Fitting a nanobody to a charged helix on a Bacteroides glycosyltransferase

A helix covered in charged side chains poses an awkward chemical problem: those groups are already comfortable in water, and a binder has to replace whatever hydration it strips away. The site here was such a surface, with an adjoining loop, on a family 2 glycosyltransferase from Bacteroides thetaiotaomicron. The binder was a nanobody. All structures and effects on binding described here were computed by a prediction model, not measured at the bench.

Target sequence (possibly a single domain): MPEITVLMPVRNGEKYIKDAINSVLRQTLTDFELLIIDDGSTDRTVEIIQGYTDQRIRLEKREHQFIPNLNEGIKLASAPYIARMDADDIMHTERLRIQLKRMKKKSGYHSMRHVG

Starting nanobody: QVQLVESGGGLVQSGDSLRLSCTASGRLSDFVLVGWYRQAPGKRRELVADITDDGETRYADSVKGRFTISRDNTKDTVYLQMNSLKPEDTAVYYCNALSARTYKAYWGKGTQVTVSS

Backbone model:
């Protein structure tokens, strides 16, 4: 079970999804799941994601009919801590290490899943 | 919207000291991590030092014992004191900050440090 899930909703992100994924893979914290929720992309987004062989990447495809991006992704996440990331952003190399450390401080006496 | 402005770079001789400053346009306390990266010509950008909002510091092995990072929240400024400078420290030095709220990264434009032998 990974320590933290990076939750990345995406729709039609072919121009930026590769850079976003690569920034997550470059994290100094390595014990993570990258959960990508595809919200019915019609461009090359899914093809690009499926080109990765890193086993920490998990792709879930959904039809674009309601808002499954955050709520459904939170249900699907394997880790007790969740970090949301937009698919058109670049994750700072230290973000997961710092974010997980801060989340653990807040949750020291709680059993509920935490999203940040 | 947030701007980081570096200053204090210049040309110095081997063994000299410099102090770099990075001033945030907003409150420095809004960042969970602030620090310095450097990039020499033809090389990748590398971490030099960083400091968390609760004061925990990290240093690259190549600068330990020579460089000290500190912060002054009353001036919204982070400092890098660079002692015993070597020609290998020649680089553009970039200020970097990570938002405590959004974890978005902000970068300064950089300041040149050149150390002659």

Residues are numbered sequentially along each chain, not by an antibody scheme. The target presented His92 in the loop, then Glu94, Arg95, Arg97, Ile98, Gln99, Lys101, Arg102 and Lys105 along the helix. The nanobody's CDR1 lay against target Ile98, CDR2 supplied salt bridges, and CDR3 stretched from target His92 to Arg102. Each candidate was made from the running best and compared with it.

1. T102S, in CDR3, was predicted to be neutral. Neither threonine nor serine made a lasting contact with the target, so the lost methyl group apparently had little to do there. The starting design remained the running best.

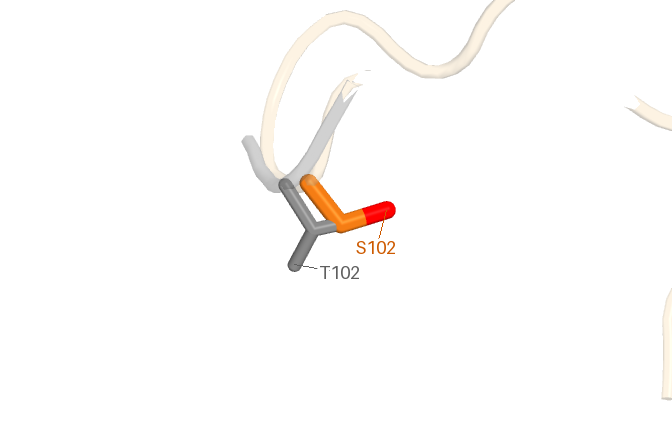
T102S, with the old side chain in gray and the new one in orange; target residues, blue in these close-ups, are too distant to appear here. These views use one predicted model apiece and draw its polar contacts as dashes; a bond that most other predictions lack is treated as absent in the text.

2. Y103P, also in CDR3, ranked far lower. The tyrosine had rested against target Arg95 and Gln99 and hydrogen-bonded to Arg102; with proline, the binder could not be placed reliably. Proline removes the ring and hydroxyl and also constrains the backbone, and either effect could have been responsible.

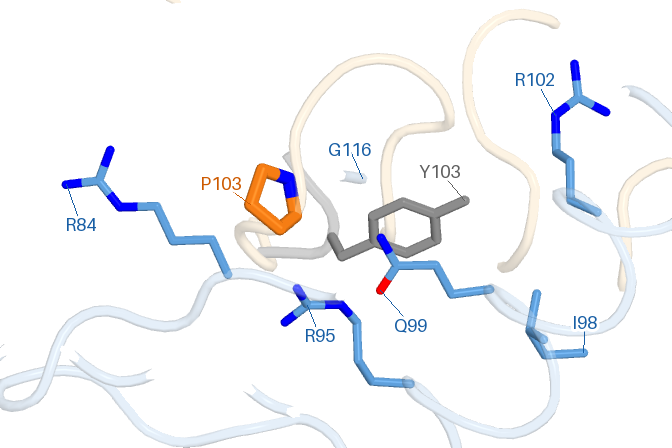
Y103P, with target residues including Arg95, Gln99 and Arg102.

3. D53A, in CDR2, left the ranking about level. The aspartate's salt bridge to target Arg102 disappeared, and alanine made no consistent contact. However, the backbone of binder Ala100 gained a hydrogen bond to the same arginine, which may have compensated. The edit was not kept.

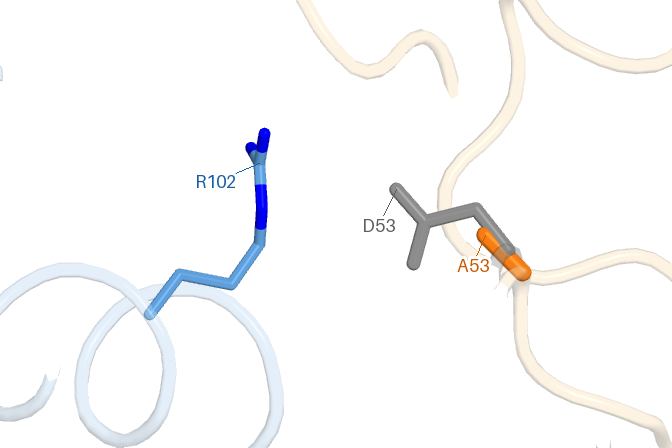
D53A beside target Arg102.

4. N96V, in CDR3, was predicted to weaken binding. Asparagine had hydrogen-bonded to target His92, whereas valine only grazed it. Valine's side chain can neither donate nor accept a hydrogen bond, so the histidine probably lost a useful polar partner.

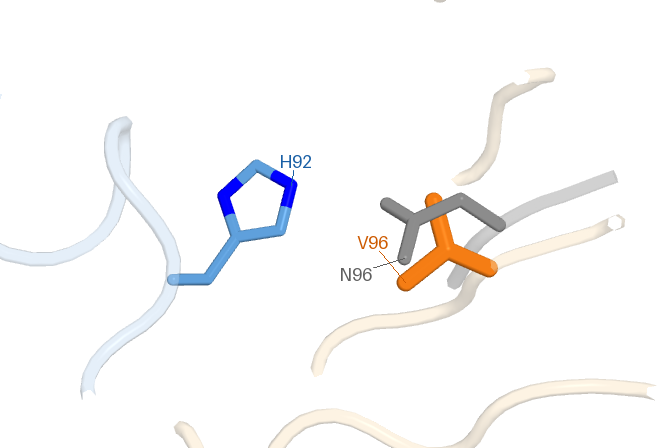
N96V beside target His92.

5. N96Y was predicted to be strongly deleterious. The hydrogen bond to target His92 gave way to a complex with no dependable arrangement. Tyrosine can form hydrogen bonds too, but its hydroxyl sits at the end of a large ring, plausibly too far out for a spot that accommodated asparagine.

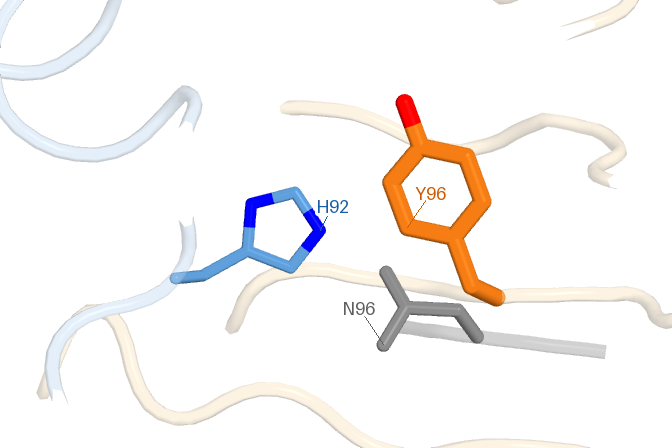
N96Y beside target His92.

6. N96D and S99G, together in CDR3, ranked higher, and both entered the running best. Aspartate kept the hydrogen bond to target His92, while binder position 99 had no persistent contact as serine or glycine. A carboxylate of asparagine's size may be a better acceptor for histidine, or glycine may have eased the loop's conformation. The credit could not be divided.

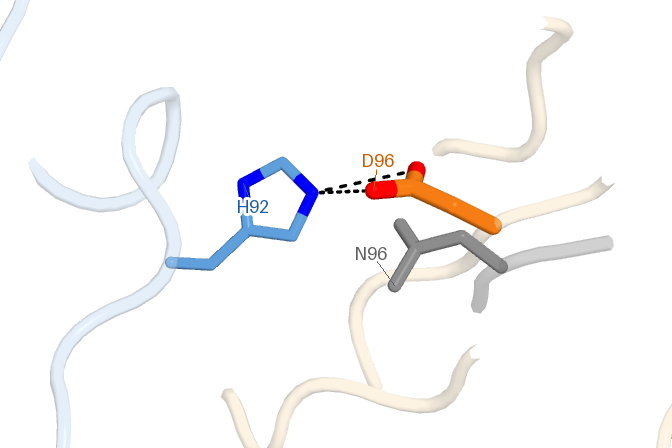
N96D beside target His92.

7. T52W in CDR2, combined with L98I in CDR3, ranked much lower. Binder Thr52 had just brushed target Ile98, and binder Leu98 had nestled against target His92, Arg95 and Ile98. Afterwards, the model found no convincing placement. Crowding by tryptophan was one possibility, but this candidate alone could not separate the edits.

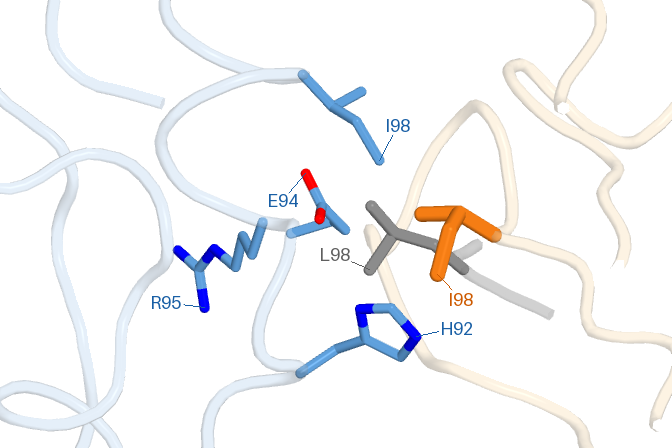
L98I with target His92, Glu94, Arg95 and Ile98.

8. L33K, in CDR1, was predicted to be deleterious. Leucine had leaned on target Glu94 and Ile98; lysine kept only Ile98 and formed no salt bridge with the glutamate. Elsewhere, binder Tyr37 reached target His92 and binder Asp50 paired with target Arg97, but these gains evidently fell short. Bringing a positive charge toward an already basic helix may have been costly.

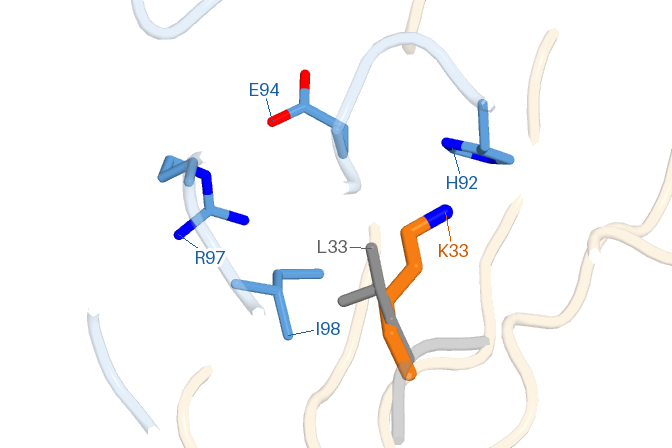
L33K with target His92, Glu94, Arg97 and Ile98.

9. With D54Q and R58K, both in CDR2, the design ranked lower. Uncharged glutamine gave up the salt bridge to target Lys105 and scarcely reached it. Lysine preserved the arginine's bridge to target Glu94 and its proximity to the like-charged Arg97, but no longer packed against Arg97. Either loss could have contributed.

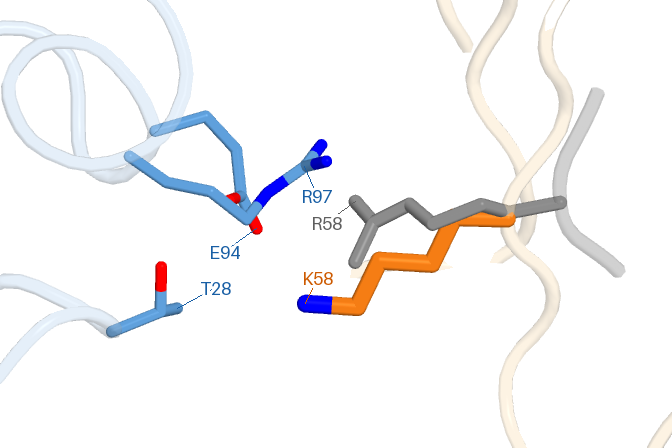
R58K with target Thr28, Glu94 and Arg97.

10. L98I on its own was predicted to strengthen binding and joined the running best. Like leucine, isoleucine sat against target His92 and Arg95, but it traded contact with target Ile98 for contact with Glu94. Branching closer to the backbone may have suited the start of the helix, where the carbon stems of charged residues offer nonpolar surface. The result also pointed to T52W as the likely trouble in candidate 7.

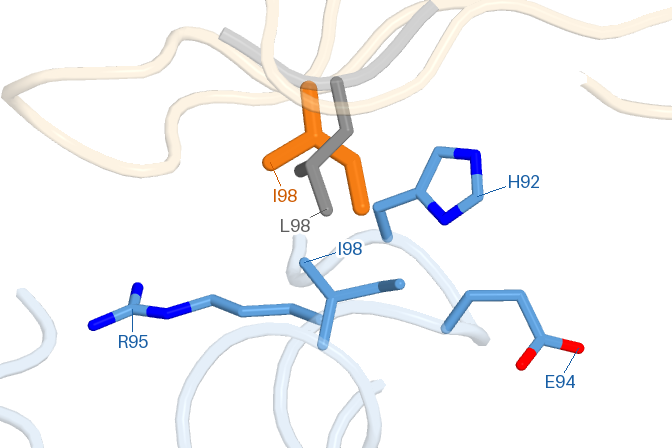
L98I among target His92, Glu94, Arg95 and Ile98.

11. I98M with Y103F, both in CDR3, was predicted to weaken binding. Methionine kept isoleucine's contacts and also reached target Ile98. Phenylalanine stayed against target Arg95 and Gln99 but lost both the packing and the hydrogen bond with Arg102. That arginine also lost its bridge to binder Asp53, though it gained a hydrogen bond to the backbone of binder Ala100. The cost could have come from this rearrangement, from methionine's flexibility, or from both.

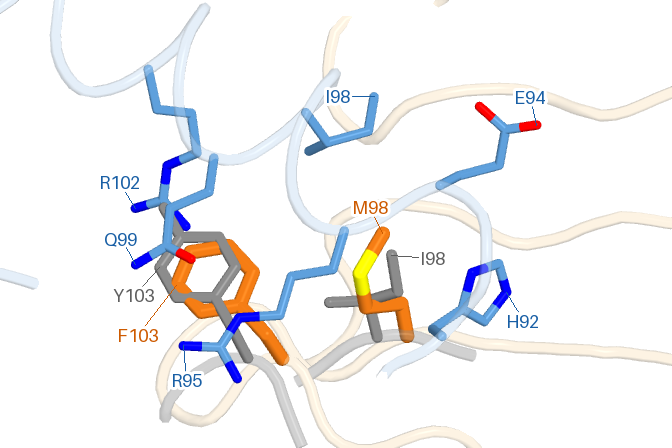
I98M and Y103F with target His92, Glu94, Arg95, Ile98, Gln99 and Arg102.

12. I98Q ranked far below the running best. Isoleucine's fit against target His92, Glu94 and Arg95 was replaced by an uncertain binding mode. Although those neighbors are polar, the binder seemed to need a hydrocarbon surface against them, and an amide would be harder to take out of water.

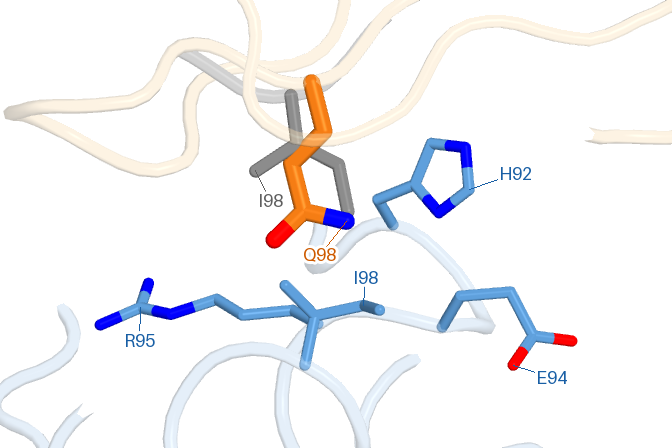
I98Q with target His92, Glu94, Arg95 and Ile98.

13. The CDR3 pair D96T and A97Y was predicted to be deleterious. Threonine still lay against target His92 but lacked aspartate's hydrogen bond. Alanine had been in marginal contact with that histidine, and tyrosine found no stable partner on the target. The missing hydrogen bond echoed N96V, although the bulky tyrosine could have shared the blame.

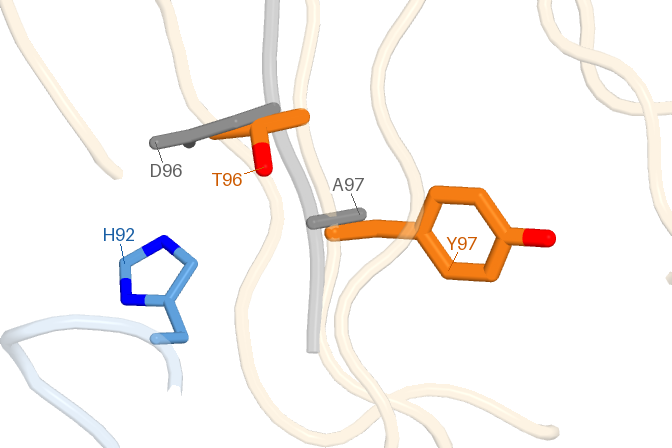
D96T and A97Y near target His92.

14. L33Y was predicted to be beneficial and was carried into the running best. Tyrosine retained leucine's contacts with target Glu94 and Ile98 and extended to His92, so its broad ring probably helped by spanning loop and helix. Binder Asp50 gained a salt bridge to target Arg97 while coming close to the like-charged Glu94. That bridge had also appeared with L33K, so it was unlikely to be the whole explanation.

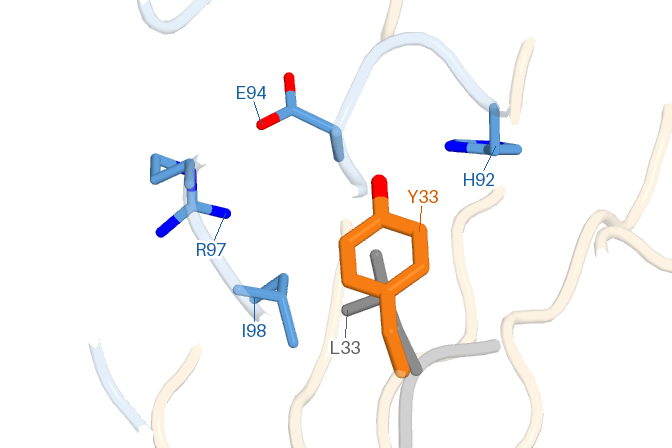
L33Y with target His92, Glu94, Arg97 and Ile98.

15. For I98E, the model predicted much weaker binding. The binder adopted a different pose, in which glutamate had left isoleucine's partners (target His92, Glu94 and Arg95) to lie against target Arg84 and hydrogen-bond to its backbone. In the original pose, a carboxylate would presumably have been partly buried beside target Glu94. The new contacts were best read as a sign of displacement.

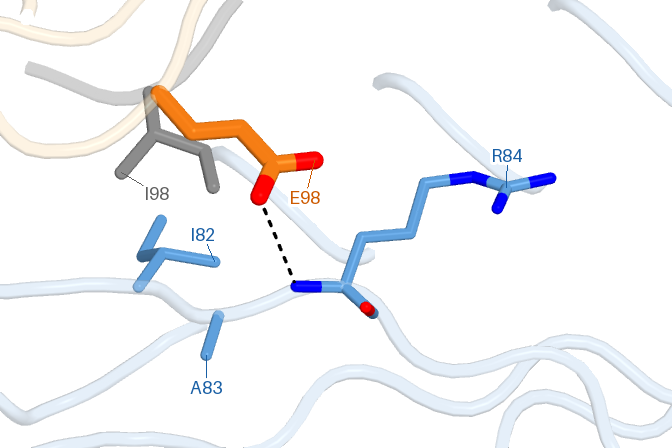
I98E near target Ile82, Ala83 and Arg84, with the old binder laid onto the new pose.

16. V32I, in CDR1, came out neutral in the prediction and was not retained. Isoleucine touched target Ile98 and Arg102 just as valine had, while binder Tyr103 lost its hydrogen bond and packing with Arg102. The contacts did not explain why that loss went unpunished, but it suggested that the hydrogen bond was not indispensable.

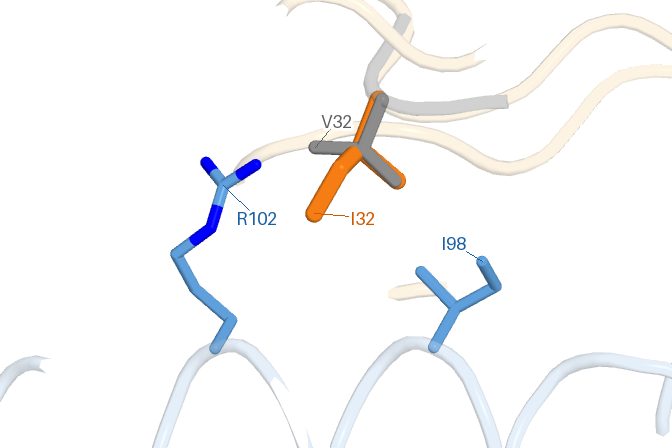
V32I with target Ile98 and Arg102.

17. Y33V in CDR1 plus R58D in CDR2 ranked far lower. Tyrosine had covered target His92, Glu94 and Ile98, and arginine had formed a salt bridge with Glu94; without them, no trustworthy complex emerged. Valine offered much less surface, and aspartate could have repelled Glu94 despite the nearby target Arg97. Neither edit was tested alone.

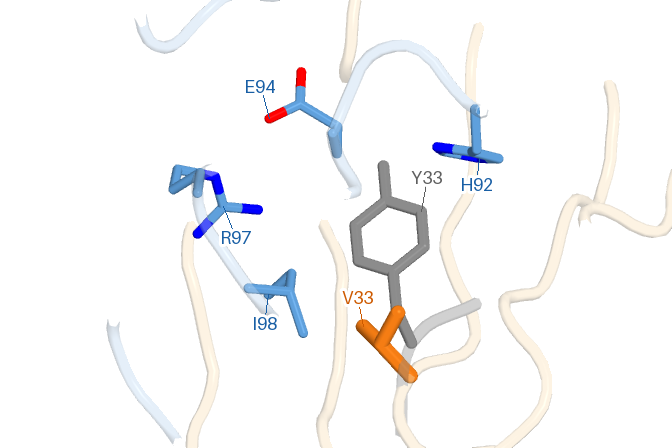
Y33V with target His92, Glu94, Arg97 and Ile98.

18. T102A made no appreciable difference to the ranking, and the running best stood. Threonine and alanine each only skimmed target Arg95. Together with T102S, this suggested that neither the methyl nor the hydroxyl of binder Thr102 mattered much.

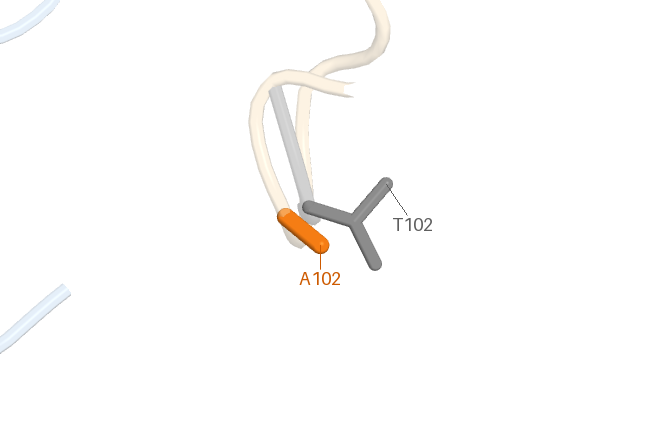
T102A, with no target residue close enough to be drawn.

19. Y33T with Y103A was predicted to weaken binding severely. The CDR1 tyrosine had covered target His92, Glu94 and Ile98, and the CDR3 tyrosine had covered Arg95, Gln99 and Arg102. With both rings gone, the binder's position became doubtful. The small replacements probably left too little contact surface, though each edit's share was unknown.

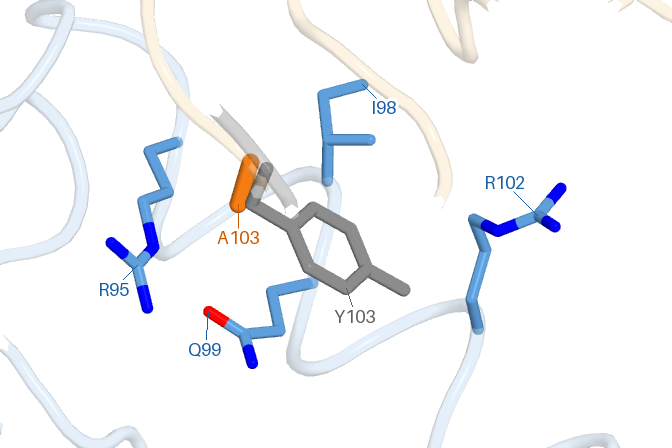
Y103A with target Arg95, Ile98, Gln99 and Arg102, the variant laid onto the earlier design's pose.

The overall best was candidate 14, carrying L33Y, N96D, L98I and S99G. It ranked far higher than the starting design, and its interface was predicted with confidence.

Final nanobody: QVQLVESGGGLVQSGDSLRLSCTASGRLSDFVYVGWYRQAPGKRRELVADITDDGETRYADSVKGRFTISRDNTKDTVYLQMNSLKPEDTAVYYCDAIGARTYKAYWGKGTQVTVSS

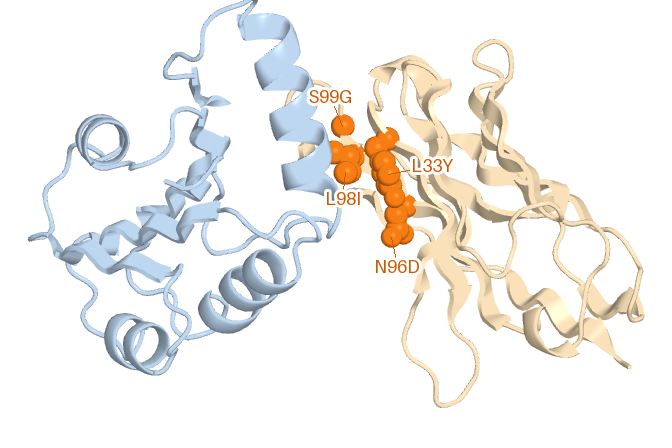
The whole final complex, with the target in pale blue, the binder in pale orange and the side chains that differ from the start as orange spheres.

For this target, the predictions favored close packing where the loop meets the helix. That meant a tyrosine at binder position 33, spanning target His92, Glu94 and Ile98, and a branched hydrophobic residue at position 98, with isoleucine ahead of leucine. At position 96 they favored a short side chain that hydrogen-bonded to target His92: asparagine, or aspartate in the company of Gly99. Binder Tyr37, Ala105 and Trp107 also surrounded that histidine, though they were never varied. Farther along the helix, every candidate that replaced binder Tyr103 ranked lower, which argued for keeping its ring against target Arg95, Gln99 and Arg102.

The favored CDR2 matched the helix's charges, with acidic residues facing target Arg97, Lys101, Arg102 and Lys105, and binder Arg58 facing Glu94. Evidence for individual bridges was thinner, and binder Asp53 appeared dispensable. Binder positions 32 and 102 tolerated the modest changes tried.

The predictions argued against glutamine or glutamate at binder position 98, lysine at 33, valine or tyrosine at 96, proline at 103 and, by inference, tryptophan at 52. They also disfavored shrinking both interface tyrosines at 33 and 103 together. For all its charge, this helix was predicted to prefer nonpolar and aromatic surface at the center of the interface, with charged partners around it.